The target is an AraC-family transcriptional regulator from Cellvibrionales, possibly a single domain of it.

Target sequence: MQLPSRDGESSPTNELAPPANRSRTAALIMRMLLSGDLSRLRSETVADELGISPTTLRRRLRAAETSYQQLLDRARQIRCEAQLQERWLPGKTIAWELGYAEVNSFYRAFRRWTGVNYSDFKQQVA

Starting minibinder: MSGEEREALRRADELWRRLLEIFDSYPRRIAELSRIGDKGEPPRRIFEAWIEAMREAARLAEELLP

Structure prediction before any mutation:
Amino acid sequence: MQLPSRDGESSPTNELAPPANRSRTAALIMRMLLSGDLSRLRSETVADELGISPTTLRRRLRAAETSYQQLLDRARQIRCEAQLQERWLPGKTIAWELGYAEVNSFYRAFRRWTGVNYSDFKQQVA
Amino acid sequence: MSGEEREALRRADELWRRLLEIFDSYPRRIAELSRIGDKGEPPRRIFEAWIEAMREAARLAEELLP
């Protein structure tokens, strides 16, 4: 009686893979965005640093119920608030720190996040 | 995968879910405050709600990171 020729059909890989923790990739990306240079961290660059394809990155983020753009927006909010604890920078300066190409993009994001206009509110609290 | 690793992954998933809830819930709160509290200090209260949400999100993010 011979053993089945494929008694170990890739079982270690498949059975060891409950899906990779769906939030692990998103958490790693969030860490990179919270500490890194946001002007340089595009989704392709981040996928490359994680050793995965852009398609795999998108799939994993969808499993975590998010997207790269959502993570970036959320990291920008966290860093924005942390910066405001120190002081209210000129809008152009904080937009640059958060990786916005144009200051108006930051102003629109800030209003969307907080409901208030950055320049007007800064005048009130400065 | 060991039982410890499986539990750690479940904990990370739960923390991530709570982080998502913070970002999903406060825009609705901001919209509600903008419509209801027009005589109070709506801009200040809205802004303070955002500050509170972002500080909580930062704490959760630190727990997700090594």
């Amino acid at each position: 009686m011979q053993l089945p020729s494929r008694d170990g059909e890739s079982s270690p890989t498949n059975e060891l893979a409950p899906p990779a923790n769906r939030s692990r990739t998103a958490a790693l990306i969030m860490r990179m965005l919270l500490s890194g240079d946001l002007s340089r961290l595009r989704s392709e660059t981040v996928a490359d640093e994680l050793g995965i394809s852009p398609t795999t990155l998108r799939r994993r983020l969808r499993a975590a119920e998010t997207s790269y753009q959502q993570l970036l927006d959320r990291a920008r909010q966290i860093r924005c608030e942390a910066q405001l604890q120190e002081r209210w920078l000129p809008g152009k300066t904080i937009a640059w720190e958060l990786g916005y190409a144009e200051v108006n993009s930051f102003y629109r994001a800030f209003r969307r996040w907080t409901g208030v206009n950055y320049s007007d509110f800064k005048q009130q609290v400065a | 995968m060991s039982g410890e690793e499986r539990e750690a992954l479940r904990r990370a998933d739960e923390l991530w879910r709570r982080l998502l809830e913070i970002f999903d819930s406060y825009p609705r709160r901001i919209a509600e405050l903008s419509r209801i509290g027009d005589k109070g200090e709506p801009p200040r209260r809205i802004f303070e709600a955002w500050i509170e949400a972002m500080r909580e999100a930062a704490r959760l993010a630190e727990e997700l990171l090594p």

None of these binders has been made or tested, so all structures and binding effects here are predictions.

The first variant is F23E. Phe23 sits in the binder's first helix, against target Arg74, Gln77 and Ile78. The predicted outcome is a large loss of affinity, and the starting design remains the parent. No reliable bound structure emerges, but the likely problem is that a nonpolar ring covering Ile78 gives way to a carboxylate, which is costly to bury even near an arginine.

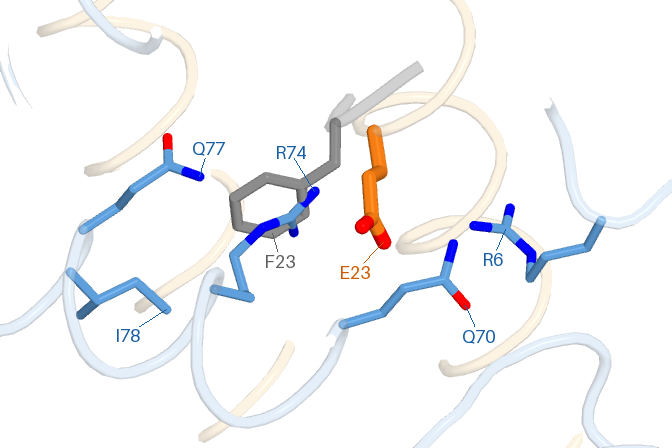
F23E near target Arg74, Gln77 and Ile78, with the old side chain in gray, the new one in orange and target residues in blue. Dashes in these pictures mark polar contacts in a single prediction; the text counts only contacts that most of the models share.

Next, I46T and W50Q come together in the second helix. Binder Ile46 only grazes target Thr114 and Gly115, whereas Trp50 hydrogen-bonds to target Gln77 and nestles among Gln77, Cys80, Glu81, Leu84, Phe110, Trp113 and Thr114. The model suggests that the pair leaves affinity far lower than before. It cannot place the binder with confidence. Losing the indole is the obvious suspect, though this variant cannot separate the two replacements.

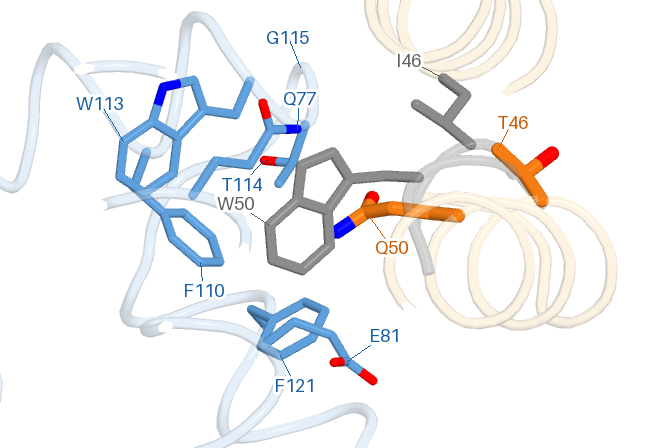
W50Q and I46T, with target residues including Gln77, Glu81, Trp113 and Thr114.

W50L changes the same tryptophan alone, putting a smaller hydrophobic residue in its pocket. This variant is predicted to be a much weaker binder than the parent, and it too lacks a dependable pose. Hydrophobicity is apparently not enough: leucine probably fills too little of the space, and its side chain cannot hydrogen-bond to target Gln77.

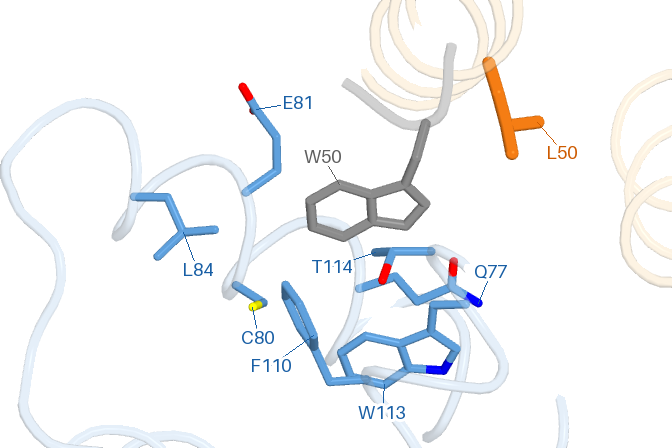
W50L laid onto the parent's pose, among target Gln77, Cys80, Glu81, Leu84, Phe110, Trp113 and Thr114.

F23Y adds a hydroxyl to the binder ring that lies against target Arg74, Gln77 and Ile78. Set against the parent, its computed affinity comes out far behind. There is no trustworthy complex to inspect, but the site may have no room for the hydroxyl, or no suitably placed partner for it.

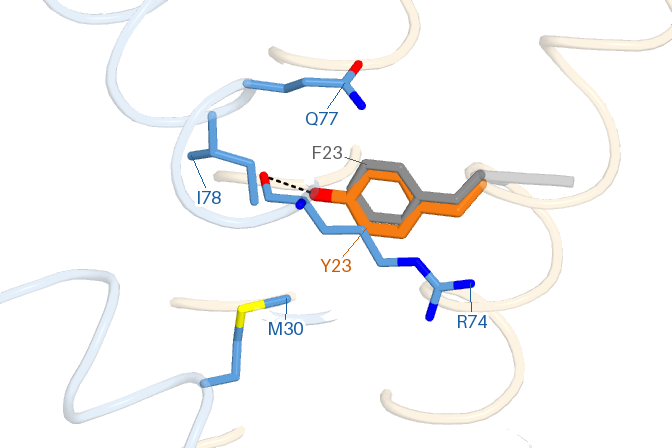
F23Y beside target Met30, Arg74, Gln77 and Ile78.

A57L is paired with L65V. Binder Ala57, in the second helix, touches target Ile78, and Leu65, in the binder's C-terminal loop, rests on target Arg31. With these replacements, predicted binding goes down sharply. Leu57 still touches Ile78, while Val65 contacts target Ala27, Leu28 and Arg31 and makes a backbone hydrogen bond to Arg31. Other contacts shift in both directions. Binder Arg55 gains a hydrogen bond to target Gln85, for example, but binder Phe23 leaves Ile78 and binder Asp24 loses its salt bridge to target Arg74. The bulkier Leu57 may be crowding Phe23, although neither replacement is tried alone.

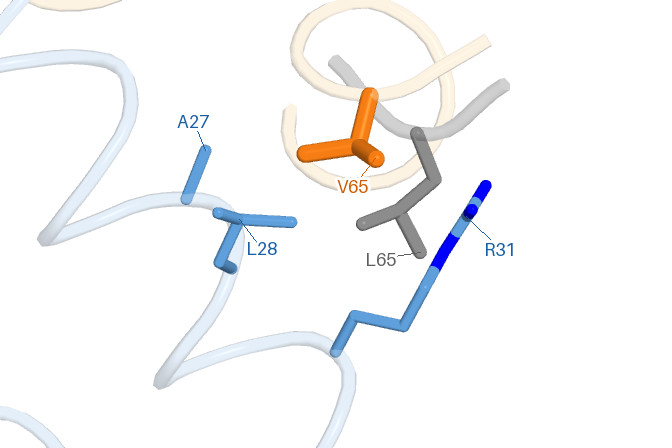
L65V next to target Ala27, Leu28 and Arg31.

L15F replaces a first-helix leucine that has no consistent contact with the target. In the prediction it helps binding, and this variant becomes the parent. Phe15 lies against target Ala27 and Met30, and binder Leu9 and Leu19 pick up contacts with target Arg24 and Met30, respectively. The larger ring probably reaches a nonpolar patch that leucine could not cover. That seems to outweigh the loss of the Asp24 salt bridge and of binder Leu64's contact with Ala27.

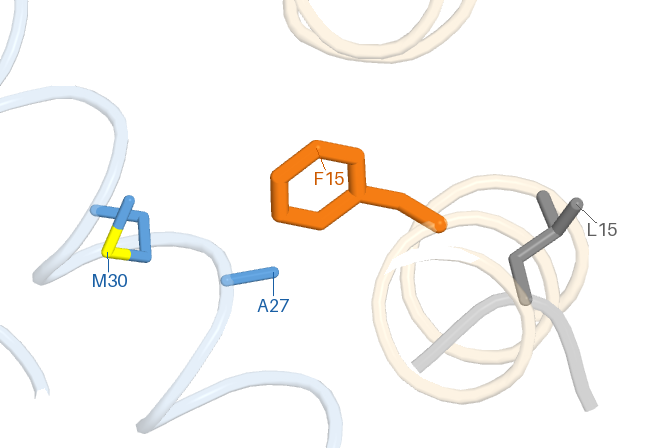
L15F with target Ala27 and Met30.

F23N puts a small amide in place of the binder's Phe23, which in this parent touches target Arg74 and Ile78. The predicted result is a loss of affinity. Asn23 only brushes Arg74 and no longer covers Ile78, and new contacts from binder Leu19 and Leu65 apparently do not compensate. Together with the glutamate and tyrosine results, this points to a site that prefers a wholly nonpolar ring.

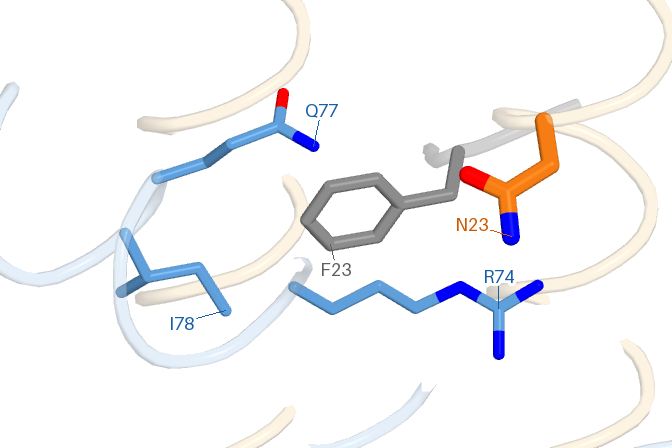
F23N near target Arg74, Gln77 and Ile78.

W50H and M54S alter neighboring turns of the binder's second helix. Trp50 occupies its pocket between target Gln77 and Trp113, and Met54 lies across target Gln77, Ile78 and Glu81. The model puts affinity far below the parent's and finds no convincing bound arrangement. Both side chains become smaller and more polar, which plausibly hollows out the center of the interface.

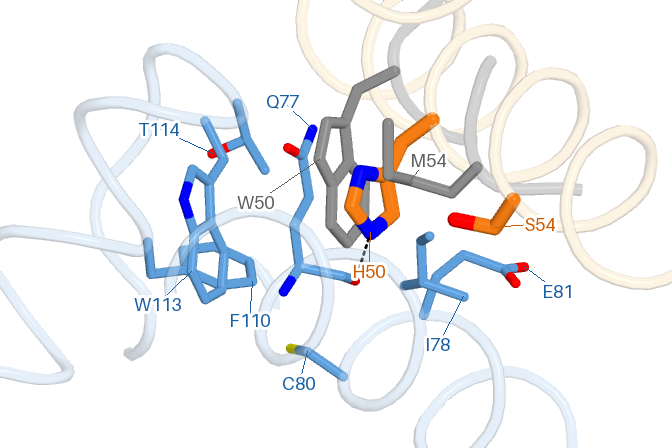
W50H and M54S, with target residues including Gln77, Ile78, Glu81 and Trp113.

Another variant combines I46N, at the light contact with target Thr114 and Gly115, and W50S, in the adjoining pocket. It is expected to bind much more weakly than the parent, and its position on the target is uncertain. Serine would leave most of the indole's space empty, which fits the other Trp50 variants. What Asn46 contributes is unknown.

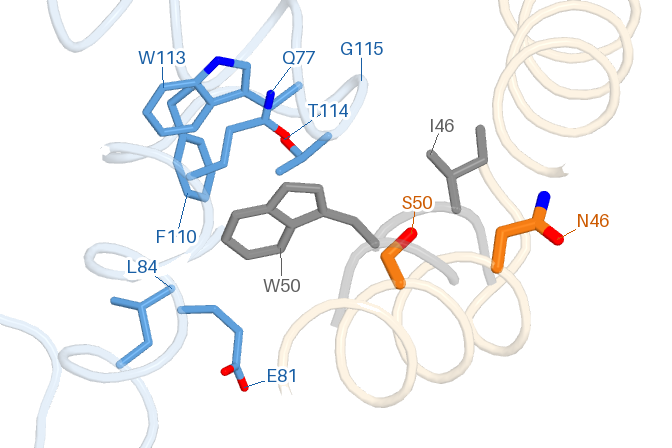
W50S and I46N laid onto the parent's pose, near target Gln77, Phe110, Trp113, Thr114 and Gly115.

W16L and F47N replace an aromatic residue in each binder helix. Trp16 contacts target Ser23, Ala26, Ala64, Thr66 and Leu71, while Phe47 sits among target Leu84, Trp88, Phe110, Thr114 and Phe121. The variant's modelled affinity falls far behind the parent's, with no credible pose. Packing is probably lost at two separate sites, but the blame cannot be divided between them.

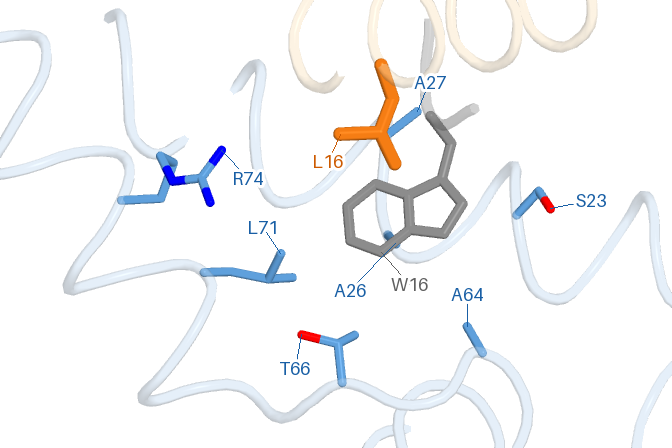
W16L, with target residues including Ser23, Ala26, Ala64, Thr66 and Leu71.

A58R lengthens a second-helix residue that just reaches target Ile78. Predicted binding stays about where it was, and the replacement is not carried forward. Arg58 does contact target Ile78 and Ala82, with a salt bridge to Glu81 and a hydrogen bond to Gln85, so the contacts alone do not explain the result. Perhaps desolvating and ordering a flexible arginine costs as much as they return.

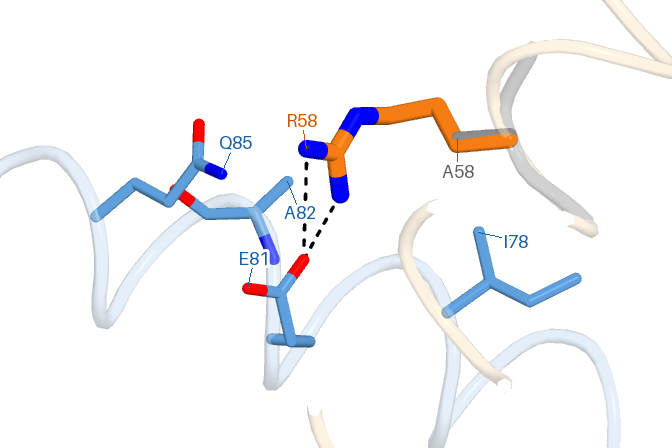
A58R with target Ile78, Glu81, Ala82 and Gln85.

L19I moves the branch point of a first-helix side chain that leans on target Met30. By the model's estimate, this neither helps nor hurts binding appreciably, so the parent keeps leucine. Ile19 gives up Met30 and merely skims target Arg74, suggesting that this particular Met30 contact is worth little.

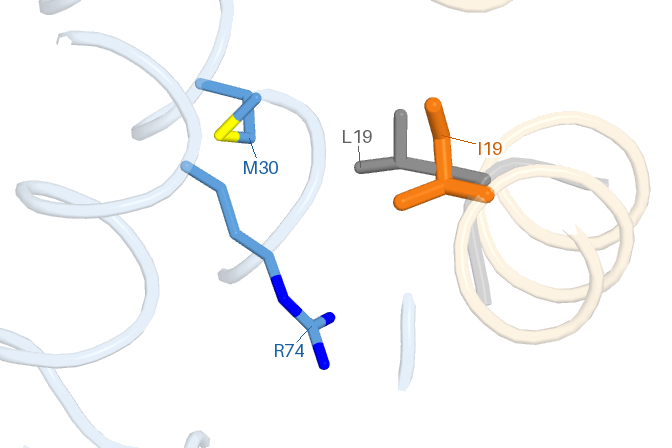
L19I near target Met30 and Arg74.

L19V changes that same leucine, together with M54Q at the binder methionine spanning target Gln77, Ile78 and Glu81. The prediction is a large drop in affinity. Val19 makes no lasting target contact, while Gln54 stays against Gln77 and Glu81 and hydrogen-bonds to Gln77, but loses Ile78. Since L19I gives up Met30 at little cost, the polar residue at position 54 is the likelier cause, though valine could also contribute.

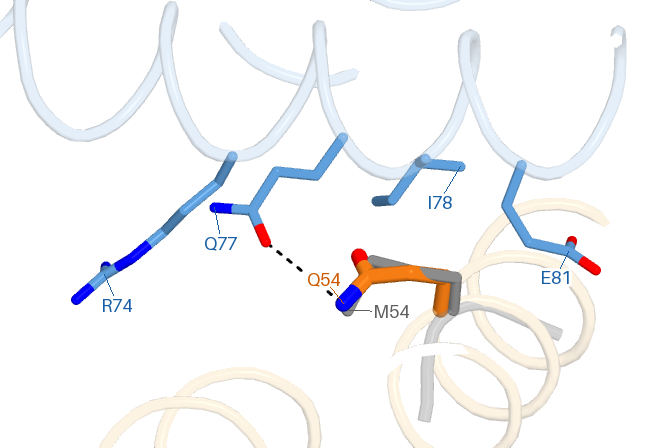
M54Q beside target Arg74, Gln77, Ile78 and Glu81.

P43Q and E48K both lie in the binder's second helix, where Pro43 hardly touches target Val116 and Glu48 has no stable target contact. The model leaves affinity roughly unchanged, and neither replacement is kept. Gln43 settles against Val116, and Lys48 remains unengaged. Both positions seem peripheral, although opposing effects could be cancelling.

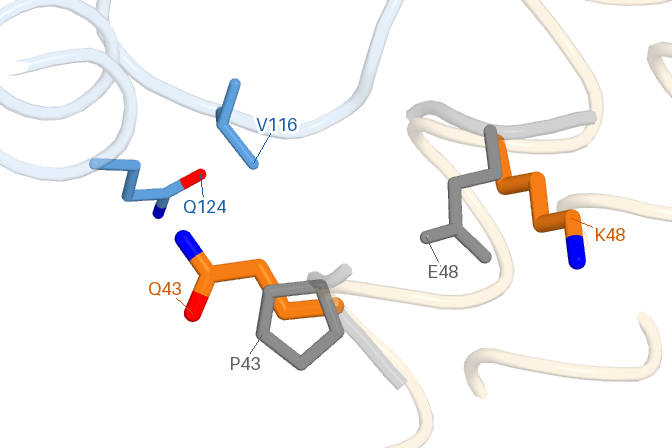
P43Q and E48K with target Val116 and Gln124.

I30R replaces a first-helix isoleucine in glancing contact with target Trp113. This variant is predicted to be a stronger binder and becomes the parent, with L15F retained. Arg30 hydrogen-bonds to the backbone of target Arg112 and Trp113. These lie near the end of a target helix, where carbonyl oxygens often lack helical partners, so a long, positively charged donor probably suits the spot.

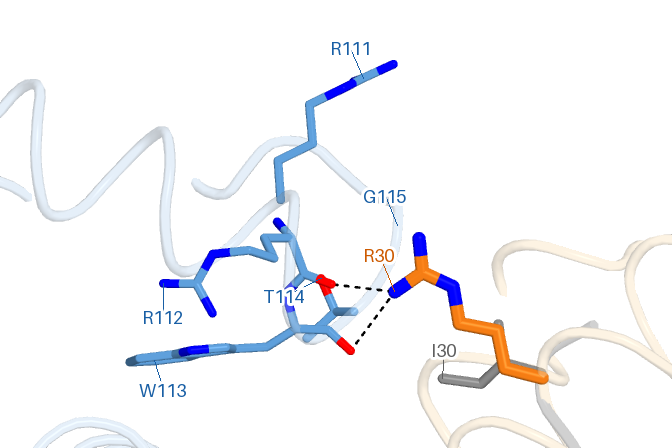
I30R alongside target Arg111, Arg112, Trp113, Thr114 and Gly115.

L20N and P43E change one position in each binder helix. Leu20 makes marginal contact with target Arg74, and in this parent Pro43 rests on target Phe121. The pair's computed affinity comes out ahead, and both replacements are kept. Asn20 hydrogen-bonds to Arg74, Glu43 lies against target Val116, and binder Pro66 touches target Arg31. A polar partner for Arg74 is a reasonable explanation, but neither replacement can be credited individually.

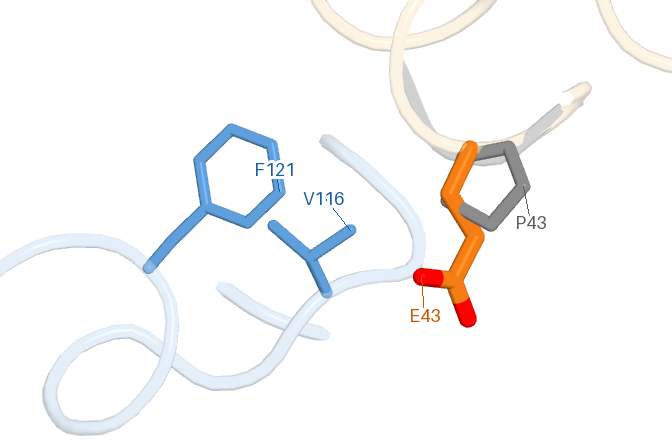
P43E with target Val116 and Phe121.

That variant is the best overall. It carries L15F, L20N, I30R and P43E, has a confidently modelled interface, and is predicted to bind far better than the starting design.

Final sequence: MSGEEREALRRADEFWRRLNEIFDSYPRRRAELSRIGDKGEPERRIFEAWIEAMREAARLAEELLP

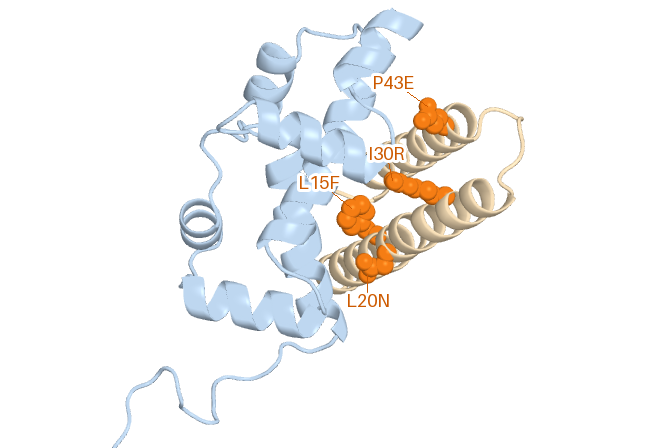
The whole final complex, with the target in pale blue, the binder in pale orange and the side chains changed by L15F, L20N, I30R and P43E as orange spheres.

For this target, the predictions favor a binder with large, mostly nonpolar side chains along the target helix that runs through Arg74, Gln77, Ile78 and Glu81. The clearest cases are binder Trp50, which supplies both bulk and a hydrogen bond, and Phe23, for which even tyrosine is a poor substitute. Binder Met54, Trp16 and Phe47 also look worth keeping, though that evidence comes from paired replacements.

Around this core, the predictions favor an aromatic ring at binder position 15 to cover target Ala27 and Met30, and arginine at 30 to reach the backbone of target Arg112 and Trp113. Binder Asn20 and Glu43 are favored as a pair. The predictions argue against shrinking the core residues or making them more polar, and against combining A57L with L65V. Extra contacts, such as those of binder Arg58, do not by themselves ensure higher predicted affinity.